Designing a nanobody against an actinomycete helix-turn-helix regulator

The target is a helix-turn-helix transcriptional regulator from Actinomycetes: MSTTVEPLTVTARRWAHGWELIISEDDATQVRSLAHARQQVRDYLDTIDPDTDHSEVEIRLIPEEGADQIEQARRARQEAEAAEAQAAQAIREVVADLRHRRGYSITDTAALLGLSRGRISQLEQARSRAA

The starting binder is a 125-residue nanobody: QVQLVESGGGSVQAGGSLRLSCAASGQIDDIFTMGWFRQAPGKEREGVAALSTGTGRTYYADSVKGRFTVSLDNAKNTVYLQMNSLKPEDTALYYCAAQTGPFIRIGRPSLYDYWGQGTQVTVSA

Predicted structure:
Amino acid sequence: MSTTVEPLTVTARRWAHGWELIISEDDATQVRSLAHARQQVRDYLDTIDPDTDHSEVEIRLIPEEGADQIEQARRARQEAEAAEAQAAQAIREVVADLRHRRGYSITDTAALLGLSRGRISQLEQARSRAA
Amino acid sequence: QVQLVESGGGSVQAGGSLRLSCAASGQIDDIFTMGWFRQAPGKEREGVAALSTGTGRTYYADSVKGRFTVSLDNAKNTVYLQMNSLKPEDTALYYCAAQTGPFIRIGRPSLYDYWGQGTQVTVSA
């Protein structure tokens, strides 16, 4: 029976009095709130296989409806965070190039990048620490 | 305390149909799951079908999927097992079982607290 040890994927289906937790075609359990879902599944595993320690089993809850939208939102957030980090690095590199390799003033560098003079100074300071 | 009484067993030829009934009485308000098990001579008891009394979701052993249907009449507190396209391999003593715990696993008799006496189903070739 217990064939999916890590991670164990459990489908959550909303119904009138709570959530059905579908572990496989052959087994399920229920909770009133998903806050208790992982413990309920762990209690199930302890009941059917009492000789195994299930405290470390990773339980992945996936709703029957809305799972694609949740995953799409999570992925978009990760991509935005990565893009933001790449842009921050690119700006630091441009500031270093303009300020030090080409010898432009802070004022001229700020004008070219559309940033304040204080922001150019911050970017130089942050680049120095990161290097 | 819960009492379970099965009925509807009998003999049929292969390809035939039977409908088993299981009437529940007593303190039935706490029942989460009702199910059917069967045991052929010389074999271990195996799960056949189960039904969640709350959600109405049904569960079936692979060997009976598409041929058997479990259902519940809440007004009569009776669960049914409609068995179609019967095979000689379906010959067994069929038990109704009930569970008050929240866990459903079709093939696990230890999860069931109450059992009926069984009804015989015999399918001849």

The target's site spans strand residues, including Glu20 and Asp27 to Gln30, loop residues Trp15, Glu25 and Asp26, and a helical face from Gln40 to Ile48. Numbering is sequential along each chain, not by an antibody scheme. All structures are predicted, and all outcomes are computed from them rather than measured. Each mutant is made from, and compared with, the best binder so far, called the working design.

What would you expect from Ile106→Phe in the binder's CDR3?

Prediction: Stronger binding, probably. Both residues pack against target Asp26 and share a main-chain hydrogen bond with it. Elsewhere, binder Tyr59 loses a hydrogen bond to target Glu20, while binder Asp62 no longer sits near the like-charged Glu25. Eased repulsion or the ring's broader surface may help. Phe106 joins the working design.

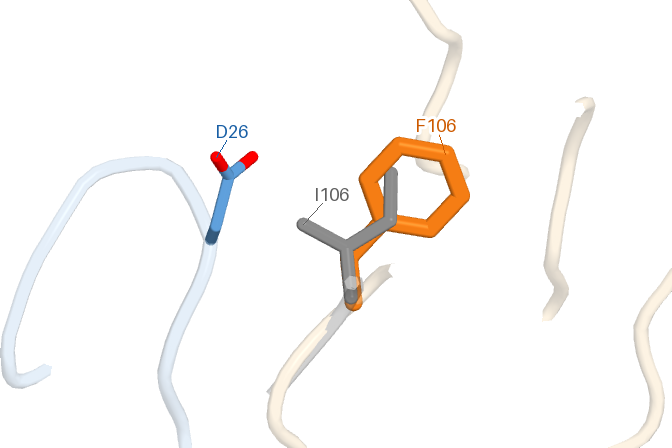
Ile106→Phe beside target Asp26, with the old side chain gray, the new one orange and target residues blue. These views use one predicted model apiece and draw its polar contacts as dashes; the text goes by what most predictions agree on, which may be fewer bonds.

Does the CDR3 mutant Phe103→Arg bind less or more tightly than the working design?

Prediction: Less tightly. Phe103 lies against target Thr29 and the helix residues Gln40, Asp43, Tyr44 and Thr47. With arginine, the binder cannot be placed reliably. Despite the nearby acid, this surface seems to suit a flat ring better than a flexible, charged chain.

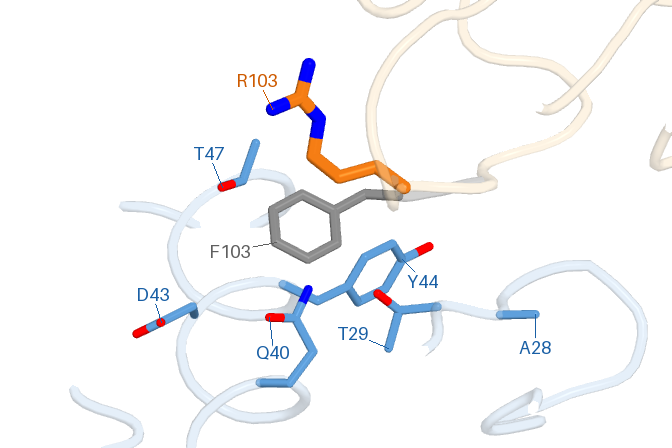
Phe103→Arg with target Thr29, Gln40, Asp43, Tyr44 and Thr47.

How does Arg105→Pro in CDR3 affect the bound state?

Prediction: It is destabilised. Arg105 forms a salt bridge with target Asp27 and rests against Ile48. Proline cannot pair with an acid and restricts the backbone, either of which could matter. The mutant's pose is uncertain.

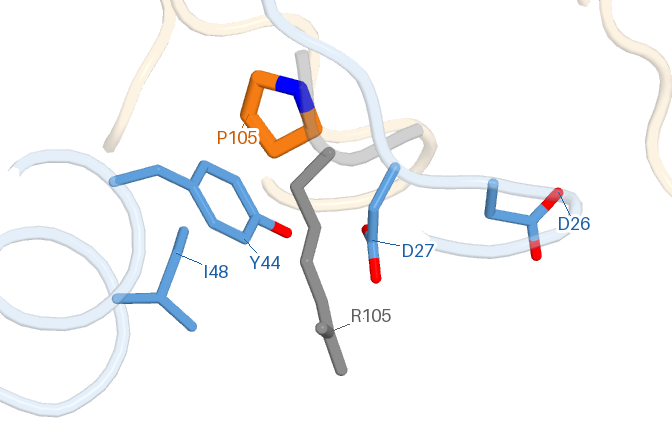
Arg105→Pro, overlaid on the earlier design's pose, with target Asp26, Asp27, Tyr44 and Ile48.

Does Gly54→Glu in CDR2 make the binder less effective?

Prediction: Yes, much less effective. Gly54 only grazes target Trp15, and the mutant yields no dependable complex. Glutamate may crowd this spot, strain the loop or bring unwelcome charge to an already acidic site.

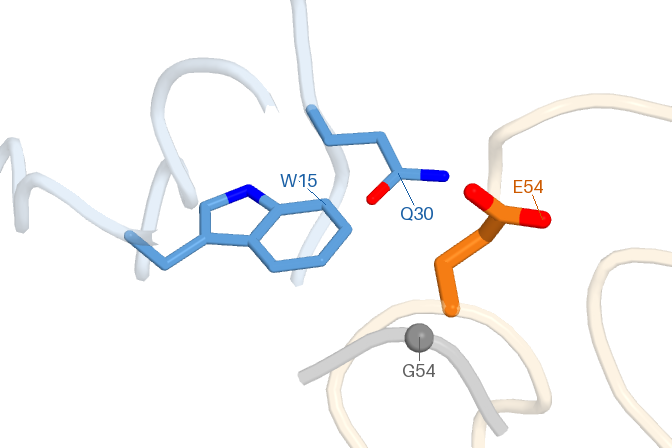
Gly54→Glu near target Trp15 and Gln30.

What should follow from Arg105→Leu?

Prediction: Expect much weaker binding. No convincing pose emerges. Leucine could in principle pack against target Ile48 and lacks proline's backbone restriction, but neither replacement can form the salt bridge to Asp27. That shared loss suggests the charge matters. Arg105 stays.

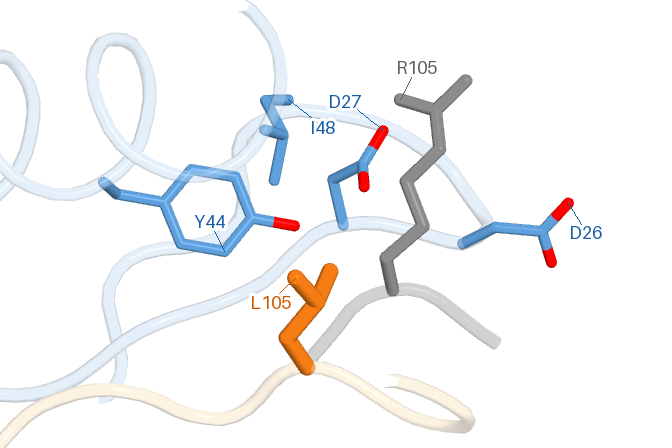
Arg105→Leu with target Asp26, Asp27, Tyr44 and Ile48.

Is the target held less or more tightly after Phe103→Val?

Prediction: Less tightly. The binding arrangement becomes uncertain. Valine remains hydrophobic but is probably too short to span the surface from target Thr29 to Thr47 as the ring does.

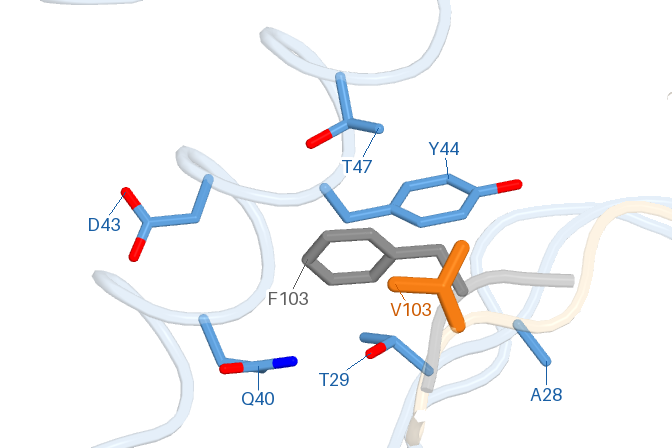
Phe103→Val with target Thr29, Gln40, Asp43, Tyr44 and Thr47.

What is the impact of Arg108→Ile, in CDR3, on the complex?

Prediction: It is greatly destabilised. Arg108 both leans on target Ile48 and hydrogen-bonds to its backbone. An isoleucine side chain offers less reach and no hydrogen-bond donor, which may be why the mutant finds no clear position on the target.

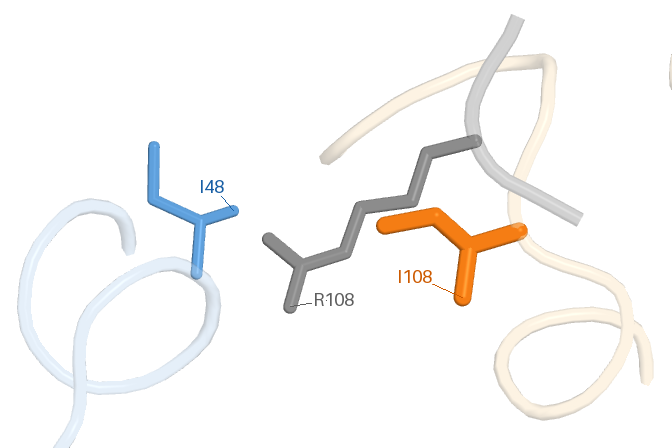
Arg108→Ile beside target Ile48.

Does Thr55→Ser in CDR2 leave the binder less able to bind?

Prediction: Yes, less able. Thr55 nestles against target Trp15 and Glu20, whereas the mutant cannot be positioned with confidence. Serine keeps the hydroxyl and drops a methyl group, so that small piece of nonpolar packing appears to count.

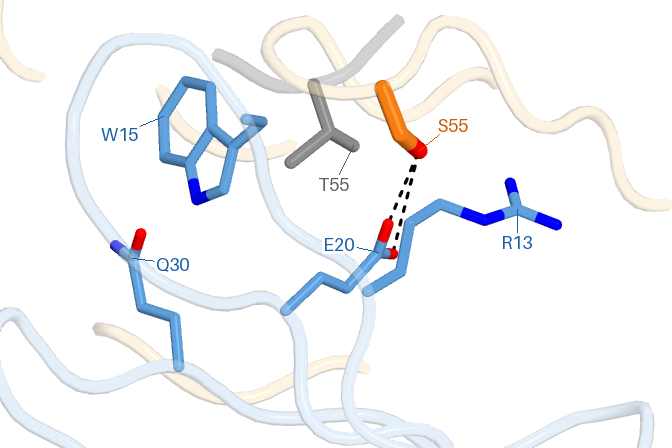
Thr55→Ser with target Arg13, Trp15, Glu20 and Gln30.

What would you expect if Arg57→Lys were made in CDR2?

Prediction: Much weaker binding, most likely. Arg57 makes a salt bridge to target Glu20 and packs against Glu20 and Ile22, despite the positive Arg13 nearby. Lysine preserves the charge but gives no trustworthy pose. Arginine's longer reach and flat tip, which can donate several hydrogen bonds, may be what this spot needs.

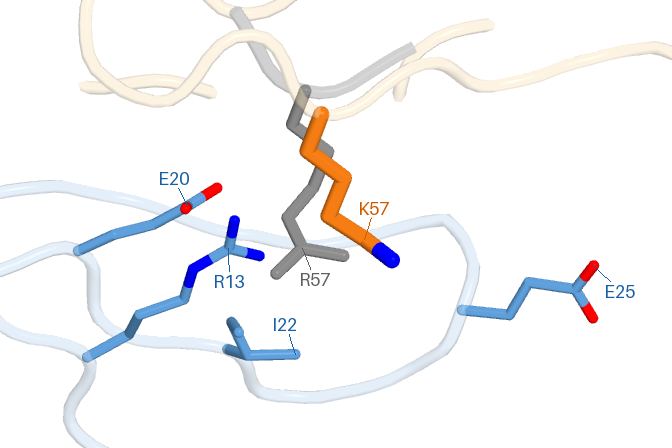
Arg57→Lys with target Arg13, Glu20, Ile22 and Glu25.

Does Ile104→Phe in CDR3 loosen or tighten the binder's hold?

Prediction: It tightens it greatly. Ile104 packs on target Ala28 and pairs with it backbone to backbone. Phenylalanine keeps both interactions, extends to Asp26 and adds a main-chain hydrogen bond to Tyr44.

Elsewhere, binder Phe32 meets target Ala28 and Thr29, and binder Ser52 hydrogen-bonds to Glu20, while Phe103 stops packing on Thr29 and Arg105 on Asp27. The larger ring plausibly covers the strand better and resettles the neighbouring loops. Phe104 is carried forward.

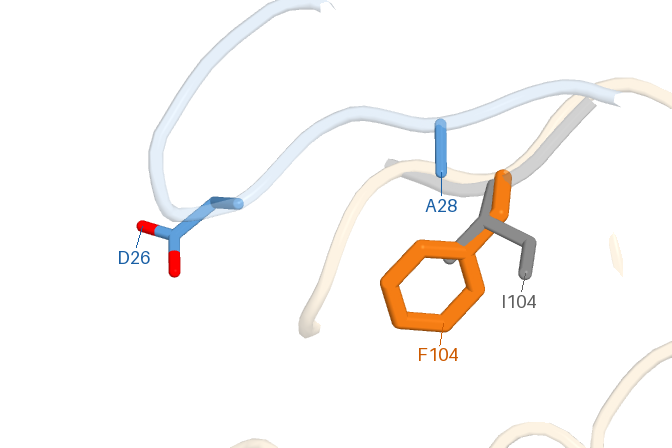
Ile104→Phe with target Asp26 and Ala28.

How would you characterise the effect of Tyr59→Phe, in CDR2, on the bound state?

Prediction: It is strongly destabilised. Tyr59 packs against target Glu25 and Asp26, which phenylalanine merely brushes. Binder Ser52 loses its hydrogen bond to target Glu20, although binder Arg57 gains a salt bridge there. This acidic loop seems to prefer a ring with a polar group and more reach, even though Tyr59 makes no hydrogen bond to it in the working design.

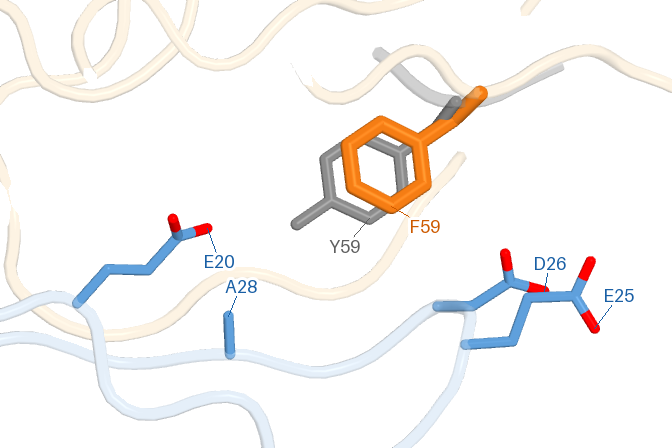
Tyr59→Phe with target Glu20, Glu25, Asp26 and Ala28.

With phenylalanine now at position 104, does Phe103→Val make the binder less effective?

Prediction: Yes, far less effective. This time the mutant's contacts can be read. Valine keeps target Tyr44 and Thr47 and picks up Ile48, but loses Gln40 and Asp43. This supports the idea that a full ring is needed to cover the helix face. Phe103 stays.

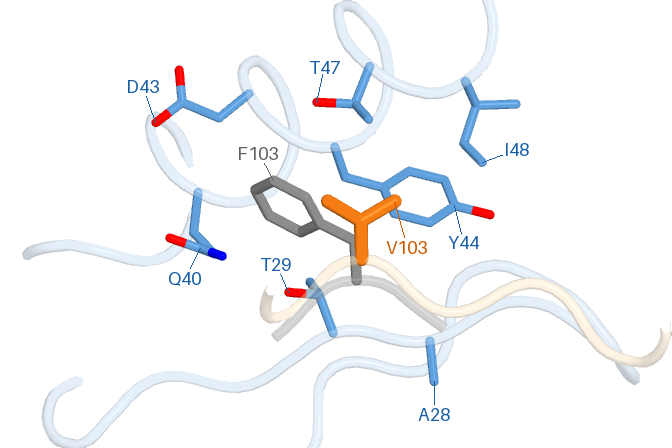
Phe103→Val with target Gln40, Asp43, Tyr44, Thr47 and Ile48.

What would you anticipate from Tyr59→Trp?

Prediction: Probably stronger binding. Tyrosine's packing on target Glu25 and Asp26 gives way to a hydrogen bond with the Glu25 backbone. Binder Arg57 gains a salt bridge to target Glu20, while binder Ser52 loses its bond to Glu20 and Phe32 leaves Ala28 and Thr29.

The Arg57 bridge also appears with Phe59, so it cannot explain the gain alone. Tryptophan, like tyrosine and unlike phenylalanine, carries a hydrogen-bond donor, and seems to place it better. Trp59 enters the working design.

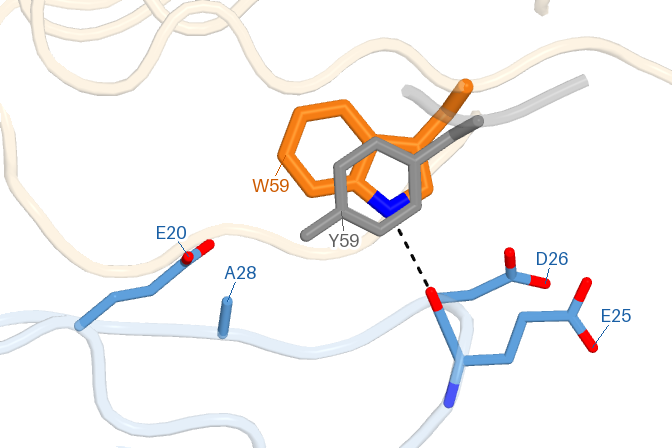
Tyr59→Trp with target Glu20, Glu25, Asp26 and Ala28.

Does the CDR3 mutant Pro102→Ala bind less or more strongly?

Prediction: Less strongly. Both residues make a main-chain hydrogen bond to target Thr29, so the contacts do not explain the loss. Proline's rigidity may hold the loop in its binding shape.

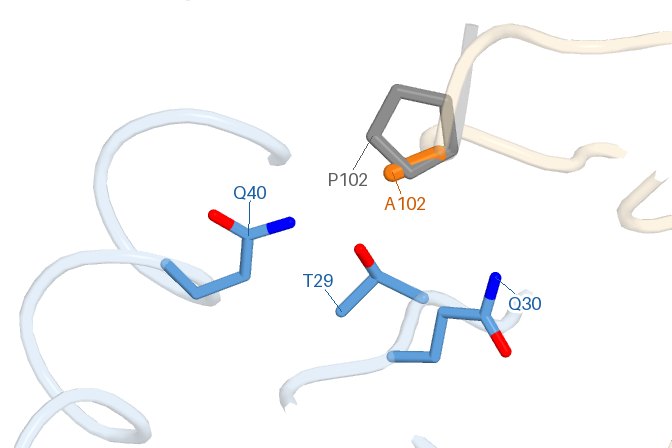
Pro102→Ala with target Thr29, Gln30 and Gln40.

What does Gly101→Asn in CDR3 do to the complex?

Prediction: It stabilises it. Neither residue touches the target consistently, so no direct contact accounts for this. Replacing a flexible glycine might steady the loop. Asn101 is kept.

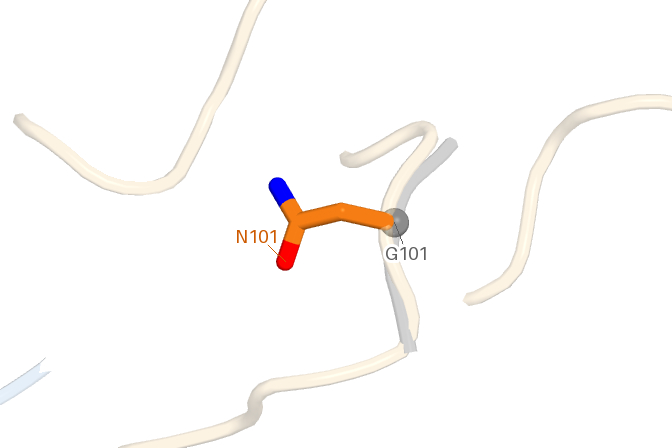
Gly101→Asn, with no target residue close enough to be drawn.

Does Phe106→Tyr render the binder less effective?

Prediction: Yes, by a wide margin. Position 106 keeps its packing and backbone hydrogen bond with target Asp26, but other contacts shift. Binder Arg57 and Trp59 both lose hydrogen bonds to the backbone of target Glu25, and binder Phe104 comes off Asp26. New packing of Arg57 on target Glu20 and Ile22, and a bond from Trp59 to Asp26, apparently do not compensate. The added hydroxyl may disturb the fit around this loop. Phe106 stays.

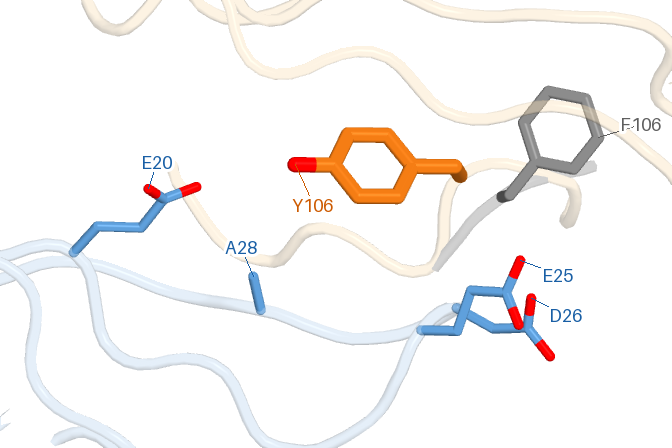
Phe106→Tyr with target Glu20, Glu25, Asp26 and Ala28.

The best design overall carries Tyr59→Trp/Gly101→Asn/Ile104→Phe/Ile106→Phe. It is predicted to bind far better than the starting nanobody, and its interface is modelled with confidence.

Its sequence is: QVQLVESGGGSVQAGGSLRLSCAASGQIDDIFTMGWFRQAPGKEREGVAALSTGTGRTWYADSVKGRFTVSLDNAKNTVYLQMNSLKPEDTALYYCAAQTNPFFRFGRPSLYDYWGQGTQVTVSA

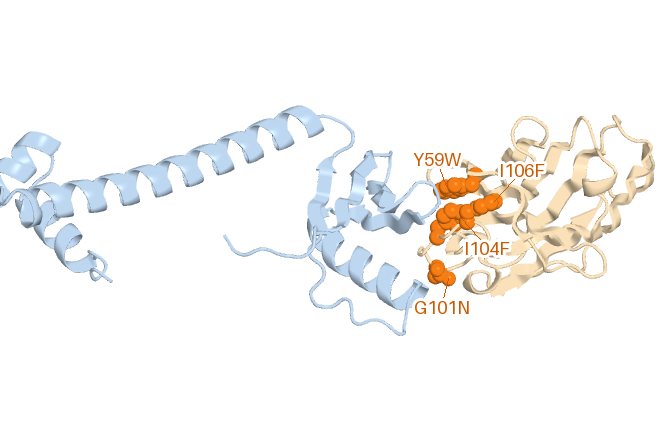
The final complex, with the target pale blue, the binder pale orange and side chains that differ from the start as orange spheres.

What does this target want from a binder? The predictions favor a CDR3 whose backbone hydrogen-bonds to target Asp26, Ala28 and Thr29, with phenylalanine at binder position 103 to cover the helix and at 104 and 106 to pack on Asp26. Asn101 and Pro102 are preferred, possibly for loop shape. Arginine suits positions 105 and 57, pairing with target Asp27 and Glu20 respectively. It is also preferred to isoleucine at 108, although in the final complex Arg105 and Leu111 are the binder residues on target Ile48. In CDR2, the predictions favor glycine at 54, threonine at 55 against target Trp15, and a large ring with a hydrogen-bond donor at 59, facing Glu25.

They argue against shrinking or charging position 103, removing the charge at 105 and putting glutamate at 54. They also warn against swaps that look conservative: serine at 55, lysine at 57, phenylalanine at 59 and tyrosine at 106.